# Swap by Swap: A Nanobody Against a PHA-System Protein

Our target is a putative polyhydroxyalkanoic acid system protein (PHA_gran_rgn) from Hyphomicrobiales, shown here as a sequence that may be one domain of it.

Target sequence: MSKPIIIVIPHQLGRAEAGRRLKSGLAGIETTLRDKLPILEQTWTEDHLEFRIRLFGYATGGSIDVEDDAVRLLVQLPWPLAVLASKATALIQKQGRTMLEKK

Starting nanobody, our first parent sequence: EVQLVESGGGLVQPGGSLRLSCAASGYTFPFPIMGWYRQAPGKGREFVAAILVSGNTNYADSVKGRFTISRDNSKNTVYLQMNSLRAEDTAVYYCAAEPEDNPFIIYWGQGTQVTVSS

This is the structural model for those sequences.
Amino acid sequence: MSKPIIIVIPHQLGRAEAGRRLKSGLAGIETTLRDKLPILEQTWTEDHLEFRIRLFGYATGGSIDVEDDAVRLLVQLPWPLAVLASKATALIQKQGRTMLEKK
Amino acid sequence: EVQLVESGGGLVQPGGSLRLSCAASGYTFPFPIMGWYRQAPGKGREFVAAILVSGNTNYADSVKGRFTISRDNSKNTVYLQMNSLRAEDTAVYYCAAEPEDNPFIIYWGQGTQVTVSS
């Protein structure tokens, strides 16, 4: 049983600038922390990102949508990993705000 | 700082057994998820087995029925019992752990060599 985590990160940057900052931040994290992050694949299409995660043999994924006043993130967590949901939500919100605050 | 130290690797004949151990330091046990990955020469790192704090386990298909993962909270240690070893099990085995305070971050040990050779 998989239950999605839905996270909304508000911003006042507009879609284009938020997308630019998010793409830059995610690229930096992948380069710096690749061995410590379970994210295996990312595919951007305009203002939409699809990603896949593989963690201890569990495969799942999610998406990010960049809107004019918010970034919306959806992450699927398979049932055995649901114990991580609240901490993952807090971490993703913090990292997402940080990425959007960096020019 | 979190450190994961593997032990128990070595040389074994096909059909033999080994027991790997991984001791964690610099972290208050229990990790939500601990497990094992392996990397054979010329290949990428692949998942082997995991055990969650709930006791739930997950195994790669290639090792099901032969490998058993367990944990001992009193020793802050996770184990991998490997039976019926085959040449294709030859690899460096890495302990891996998912910390509570940084979900989706994997801490890695330095690895222990397992060689299955006739």
């Amino acid at each position: 049983m998989s239950k999605p985590i839905i996270i909304v990160i508000p911003h006042q940057l507009g879609r284009a600038e938020a997308g630019r900052r998010l793409k830059s931040g995610l690229a930096g994290i992948e380069t710096t922390l690749r061995d410590k992050l379970p994210i295996l694949e990312q595919t951007w299409t305009e203002d939409h990102l699809e990603f896949r995660i593989r963690l201890f043999g569990y495969a799942t994924g999610g998406s990010i949508d960049v809107e004019d006043d918010a970034v919306r993130l959806l992450v699927q967590l398979p049932w055995p990993l649901a114990v991580l949901a609240s901490k993952a939500t807090a971490l993703i919100q913090k990292q997402g705000r940080t990425m959007l605050e960096k020019k | 700082e979190v450190q994961l130290v593997e032990s128990g690797g070595g040389l074994v004949q096909p059909g033999g057994s080994l027991r790997l151990s991984c001791a964690a330091s610099g972290y208050t046990f229990p990790f939500p998820i601990m497990g094992w990955y392996r990397q054979a020469p010329g290949k990428g790192r692949e998942f082997v087995a995991a055990i969650l704090v709930s006791g739930n386990t997950n195994y790669a298909d290639s090792v099901k029925g032969r490998f058993t993962i367990s944990r001992d909270n009193s020793k802050n240690t996770v184990y991998l019992q490997m039976n019926s070893l085959r040449a294709e099990d030859t690899a460096v085995y890495y302990c891996a752990a998912e910390p509570e305070d940084n979900p989706f971050i994997i801490y890695w040990g330095q690895g222990t060599q397992v060689t299955v050779s006739s």

Everything I'll describe, structures and outcomes alike, was computed rather than measured: each swap was judged on a modelled complex and on how well its interface scored.

## Round 1: A97G

We began in CDR3, the nanobody's third binding loop. A97 sat close to the target's loop residue F56 but made only slight contact with it. The swap to glycine removed a single methyl group.

The predicted outcome of A97G for engagement of the target was essentially no change, so the parent sequence stayed as it was. G97 kept the same light touch on F56. In this model the binder's E100 also lost its salt bridge with the target's K87, without a visible penalty. The likely reason for the flat result is that so small a change in size, at so light a contact, had little to disturb.

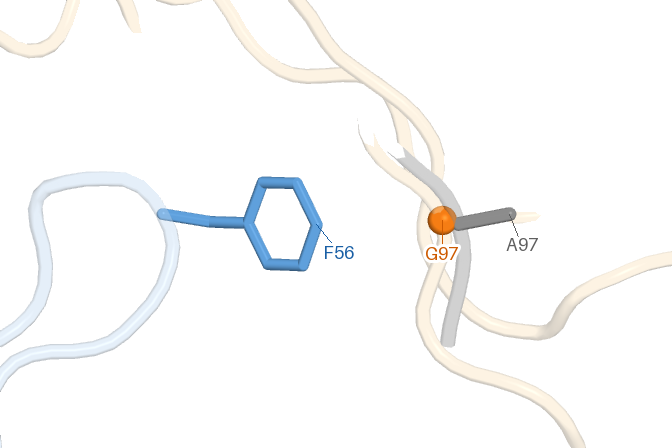
Close-up of A97G, with the old side chain in gray, the new one in orange and the target's F56 in blue. Only one of the repeated predictions is pictured each time, with dashes for its possible hydrogen bonds; the description keeps to bonds found in a majority of the models.

## Round 2: I33V + L52K + T57G

Next came three swaps at once. In CDR1, I33 lay against the target's F56 and L81. In CDR2, L52 rested on the target's P80, and T57 just reached Y58. Valine trimmed the first, lysine put a positive charge on the second, and glycine erased the third side chain.

As a result of I33V + L52K + T57G, predicted affinity toward the target was lost, and by a large margin. The parent sequence was kept. The model gave no pose firm enough to read new contacts from. A charged lysine in place of a greasy leucine beside a proline is a plausible culprit, but the three swaps came together and none can be blamed alone.

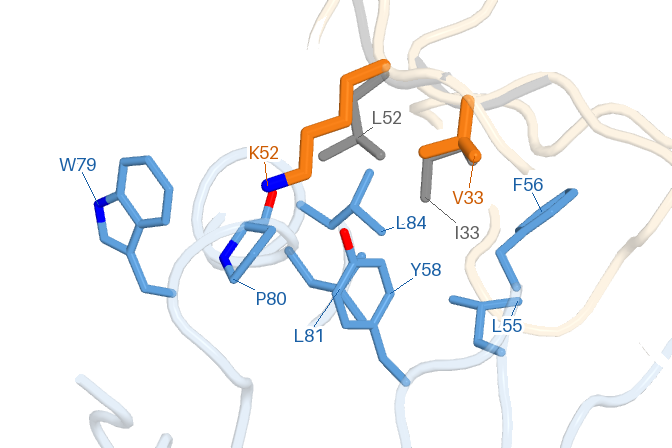
Close-up of I33V and L52K, laid onto the earlier design's pose, with the target's L55, F56, Y58, W79, P80, L81 and L84.

## Round 3: I33T

Position 33 returned, this time by itself. The parent's isoleucine was still the residue resting on the target's F56 and L81, both nonpolar. Threonine is smaller and carries a hydroxyl.

I33T in the binder: predicted to weaken binding to the target. The loss was plain, and the parent sequence went on unchanged. Once more the modelled pose was too uncertain to list what T33 touched. My inference is that a smaller, more polar side chain suits this greasy patch less well than isoleucine does.

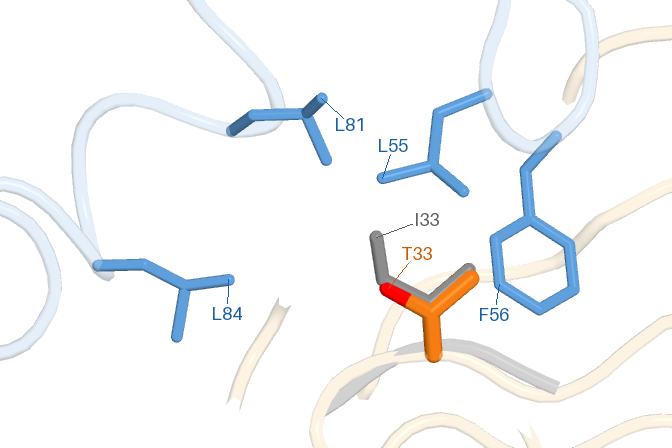
Close-up of I33T with the target's L55, F56, L81 and L84.

## Round 4: N102L

Back to CDR3. N102 had no lasting contact with the target in the model. The swap replaced a polar side chain with a greasy one of similar size.

The predicted outcome of N102L for engagement of the target was an improvement, a clear one, and L102 was carried into the parent sequence. Yet L102 made no lasting contact either. The contacts don't explain the gain. An effect on the loop itself is possible, but nothing in the model shows it.

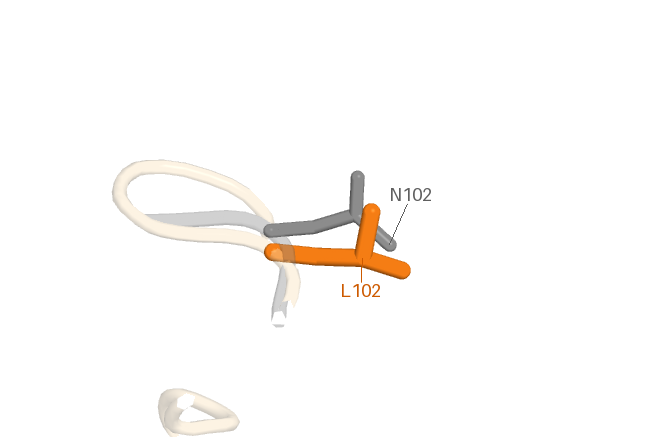
Close-up of N102L, where no target residue is close enough to be drawn.

## Round 5: G35N

G35 sits at the end of CDR1, and in the parent it only grazed the target's F56. Asparagine put a full polar side chain where there had been just a hydrogen.

As a result of G35N, predicted affinity toward the target was lost, heavily. The parent sequence kept its glycine. No trustworthy pose came back, so the new contacts can't be described. Crowding is the simplest inference: there may be no room for a larger side chain here.

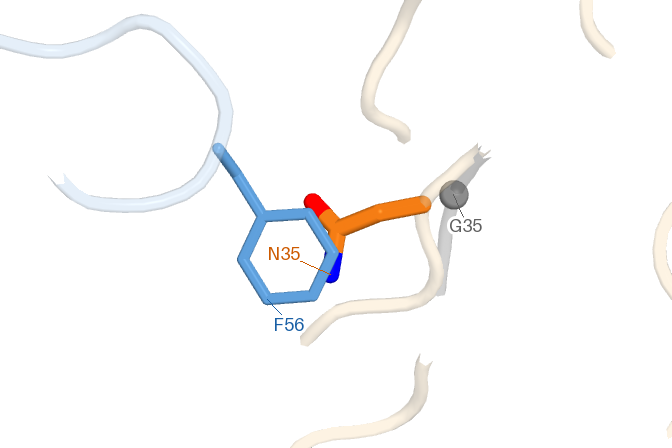
Close-up of G35N, laid onto the earlier design's pose, with the target's F56.

## Round 6: E100D + I105Y + I106L

Three CDR3 neighbours changed together. E100 lay along the target's K87, I105 lightly brushed K36 and L37, and I106 rested on the strand residue L55. Aspartate kept the negative charge on a shorter arm, tyrosine brought a larger aromatic ring, and leucine rearranged the same greasy bulk.

E100D + I105Y + I106L in the binder: predicted to weaken binding to the target. The parent sequence was retained. On paper the contacts looked richer. D100 formed a salt bridge with K87, Y105 settled on K36, and L106 reached both L55 and F56 while its backbone hydrogen-bonded with that of K36. The binder's F104 also picked up I53. So the contacts don't account for the loss, and the trio can't be pulled apart.

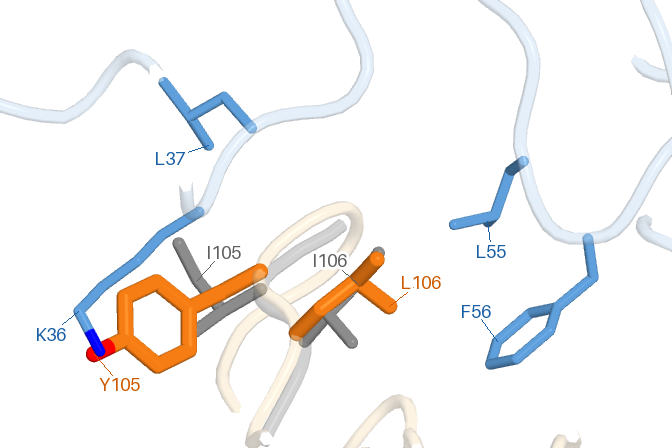
Close-up of I106L and I105Y with the target's K36, L37, L55 and F56.

## Round 7: L52W

Position 52 came up again, alone. In the parent, L52 rested on the target's P80. Tryptophan is far larger, is aromatic, and can also hydrogen-bond.

The predicted outcome of L52W for engagement of the target was an improvement, again a clear one, and W52 joined the parent sequence. W52 kept P80, added Y58, and its side chain hydrogen-bonded to the backbone of P80. Elsewhere, the binder's F104 gained L84 while P32 let go of it. The gain probably reflects the wide aromatic surface, which covers more of this patch than leucine could.

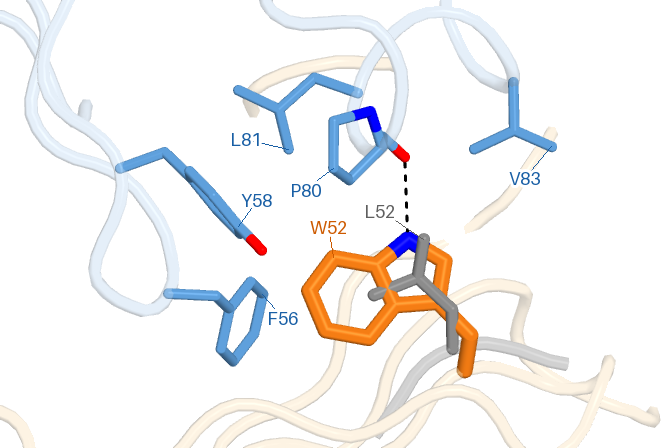
Close-up of L52W with the target's F56, Y58, P80, L81 and V83.

## Round 8: A97G

Here was the first round's swap again, now in a parent sequence carrying L102 and W52. A97 still made only faint contact with the target's F56.

As a result of A97G, predicted affinity toward the target was neither gained nor lost to any real degree. Alanine stayed in the parent sequence. G97 touched F56 as faintly as before, and the same inference holds: one methyl group matters little at so light a contact.

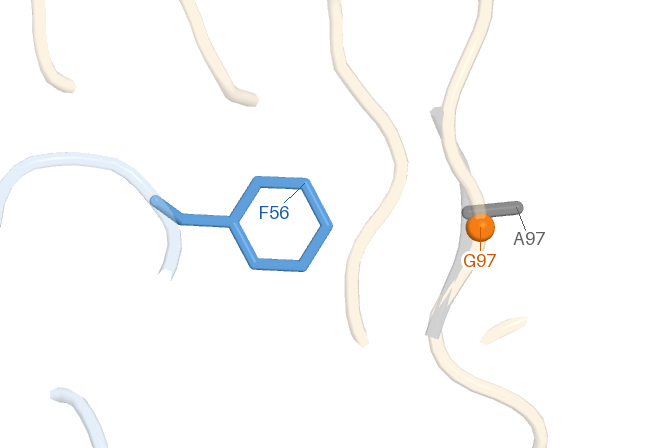
Close-up of A97G with the target's F56.

## Round 9: N56V

N56, in CDR2, hovered near the target's loop residue W79 with only marginal contact. Valine exchanged its polar group for a compact greasy one.

N56V in the binder: predicted to leave binding to the target about as it was. The parent sequence kept N56. V56 held no lasting contact with the target, so even the weak touch on W79 was gone. That touch was probably contributing little.

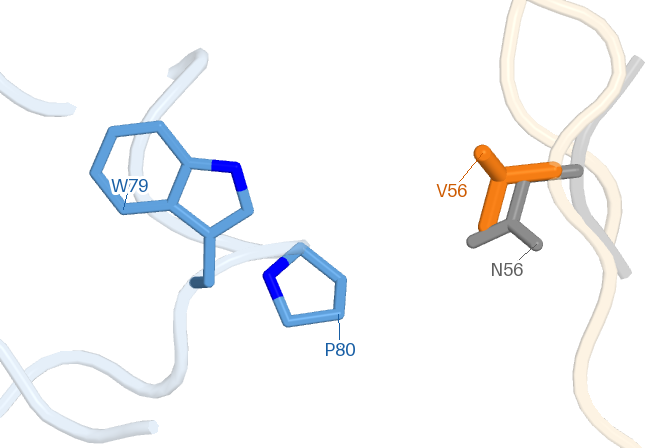
Close-up of N56V with the target's W79 and P80.

## Round 10: N56L + A97G + I106L

This round joined three positions we had already met. N56 was just reaching W79, A97 was just reaching F56, and I106 rested on P38 and L55 while its backbone paired with that of the target's K36.

The predicted outcome of N56L + A97G + I106L for engagement of the target was roughly no change, and the parent sequence stood. L56 now lay against W79 and P80, and G97 lost its light contact. L106 kept the backbone pairing and L55, gave up P38, and took on K36 and F56. Perhaps the gains and losses offset one another, but with three swaps together that can't be settled.

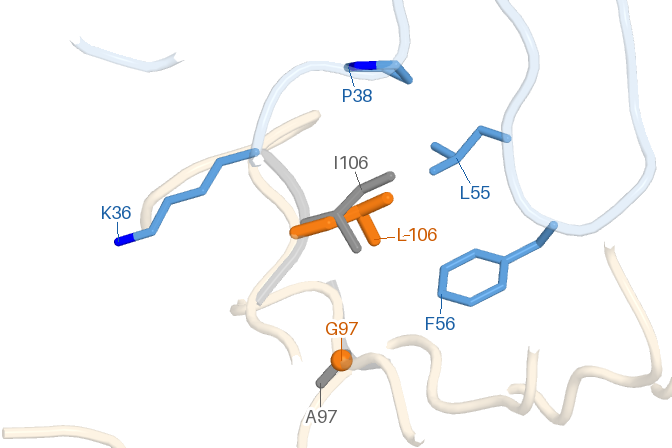
Close-up of I106L and A97G with the target's K36, P38, L55 and F56.

## Round 11: F104Y

F104, in CDR3, was surrounded by the target's P38, L55, L77, L84 and A88, all nonpolar. Tyrosine is the same ring with one hydroxyl added.

As a result of F104Y, predicted affinity toward the target was plainly lost, and the parent sequence kept phenylalanine. Y104 had no lasting contact with the target at all. The likely reason is that a polar hydroxyl is costly to bury among so many greasy neighbours.

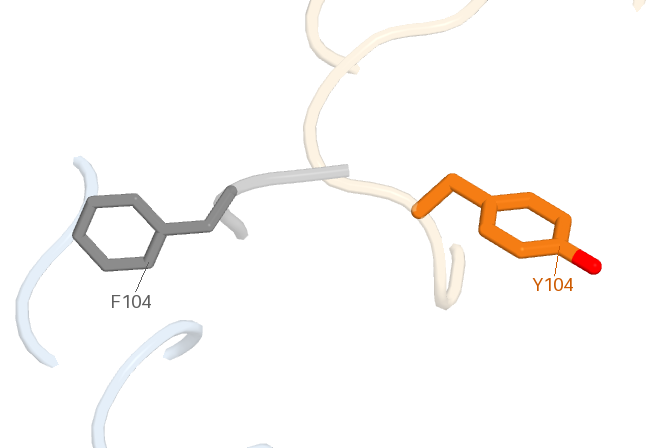
Close-up of F104Y, with the old binder laid onto the new pose and no target residue close enough to be drawn.

## Round 12: F31P + E98M + I106L

Another trio. F31, in CDR1, had no lasting contact with the target. E98, in CDR3, lay against F56 and L84. I106 held P38 and L55, plus its backbone pairing with K36. The swaps brought in a rigid proline, an uncharged and flexible methionine, and leucine.

F31P + E98M + I106L in the binder: predicted to strengthen binding to the target. The gain was clear, and all three entered the parent sequence. P31 still touched nothing lastingly. M98 kept L84 but not F56, and L106 reached K36, L55 and F56 with its backbone pairing intact. W52 shifted too: its side chain now hydrogen-bonded to Y58 rather than to the backbone of P80, and it gained L81 and V83. Replacing a charged glutamate with a greasy methionine beside L84 makes chemical sense, but no single swap can claim the credit.

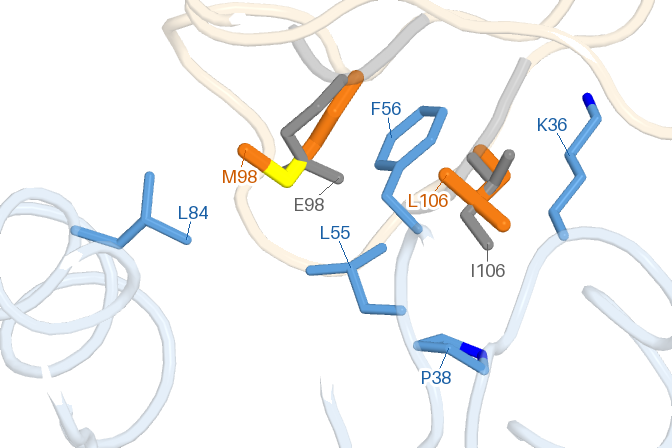
Close-up of I106L and E98M with the target's K36, P38, L55, F56 and L84.

## Round 13: W52F + P103W + F104L

Three contact residues changed at once. W52 covered Y58, P80, L81, V83 and L84 and hydrogen-bonded to Y58. P103 rested on K87, A88 and L91 of a target helix. F104 sat among P38, I53, L55, L77 and A88.

The predicted outcome of W52F + P103W + F104L for engagement of the target was a loss, and a severe one. The parent sequence was unchanged. F52 kept only Y58, P80 and L81, without the hydrogen bond. W103 merely skimmed L91, and L104 merely skimmed L37 and I92. M98 gained L55, which evidently didn't compensate. A poor fit in size at these positions is a fair inference, though the loss can't be divided among the three.

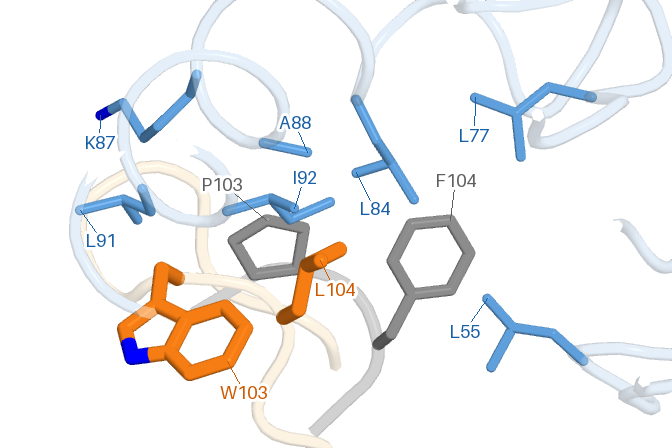
Close-up of F104L and P103W with the target's L55, L77, L84, K87, A88, L91 and I92.

## Round 14: A97G

A97G was tried a third time on its own, against the updated parent sequence. A97 still only grazed the target's F56.

As a result of A97G, predicted affinity toward the target was again neither gained nor lost appreciably, and alanine remained. G97 made the same slight contact, in keeping with the earlier inference about a single methyl group.

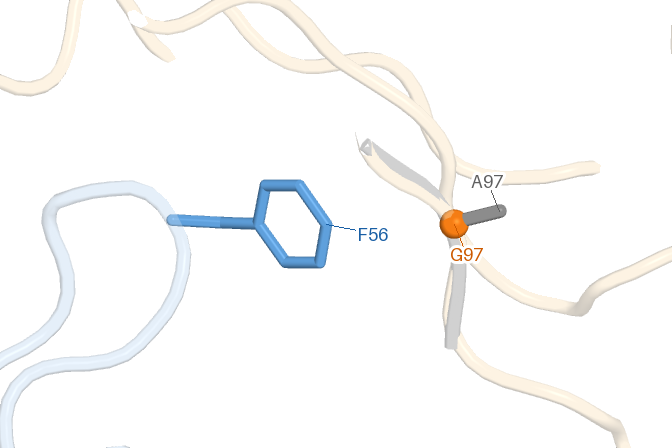
Close-up of A97G with the target's F56.

## Round 15: I33R

In this parent sequence, I33 rested on the target's F56. Arginine replaced it with a long, positively charged side chain.

I33R in the binder: predicted to weaken binding to the target, and strongly. The parent sequence kept isoleucine. The model offered no reliable pose, so R33's contacts are unknown. A charge placed against a nonpolar aromatic neighbour is the probable trouble.

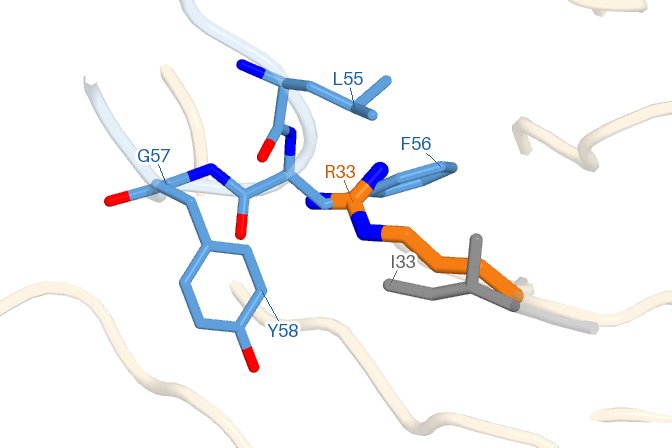
Close-up of I33R, laid onto the earlier design's pose, with the target's L55, F56, G57 and Y58.

## Round 16: N58H

N58, in CDR2, did two jobs: its side chain hydrogen-bonded to the backbone of the target's F56, and it lay against Y58. Histidine is bulkier and carries a ring.

The predicted outcome of N58H for engagement of the target was a loss, a plain one, and asparagine stayed. H58 touched G57 and Y58, but the hydrogen bond to F56 was gone. The binder's W52 also lost its hydrogen bond to Y58 and its contacts with L81 and V83. Losing that polar link to F56 is the likeliest reason.

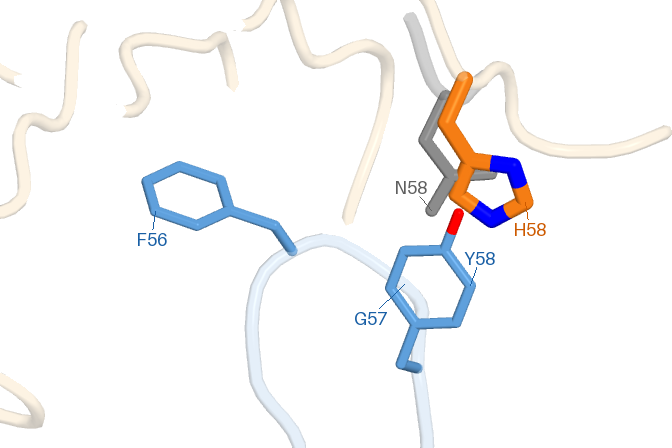
Close-up of N58H with the target's F56, G57 and Y58.

## Where the Parent Sequence Ended Up

The overall best was the parent sequence from round 12, carrying F31P, L52W, E98M, N102L and I106L. It was predicted to be far better than the starting nanobody, with moderate confidence in its modelled interface.

Final nanobody: EVQLVESGGGLVQPGGSLRLSCAASGYTFPPPIMGWYRQAPGKGREFVAAIWVSGNTNYADSVKGRFTISRDNSKNTVYLQMNSLRAEDTAVYYCAAMPEDLPFILYWGQGTQVTVSS

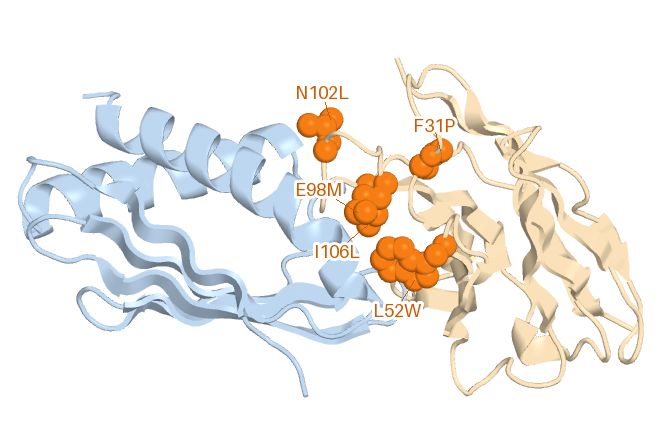
The whole final complex, target in pale blue and binder in pale orange, with the side chains that differ from the start as orange spheres.

## What This Target Wants From a Binder

The predictions favor a mostly greasy interface pinned by a few polar contacts. The target's F56 is its hub, so the binder does best with isoleucine at 33. Threonine and arginine each lost there alone, and valine lost in a trio. Glycine at 35 should stay, since asparagine was heavily penalized.

Position 52 favors tryptophan, which spreads over Y58, P80 and the nearby helix. Lysine and phenylalanine there both appeared in losing trios, so the case against each is only suggestive. Position 58 favors asparagine, for its side-chain hydrogen bond to the backbone of F56.

In CDR3, position 104 wants phenylalanine, buried among nonpolar residues. Tyrosine failed alone, and leucine failed in company. Proline at 103 is worth keeping, though tryptophan was tested only within a trio. An acid at 100 can pair with the target's K87, but gaining that salt bridge didn't rescue round 6. Position 106 accepts isoleucine or leucine, and methionine at 98 came in with a winning group, so both remain open questions. Leucine at 102 helped by itself for reasons the contacts don't show.

Positions 97 and 56 offer little leverage: glycine at 97 and valine at 56 changed almost nothing. What to avoid, then, is charge or added polarity against the greasy patches, bulk at position 35, and the loss of asparagine at 58.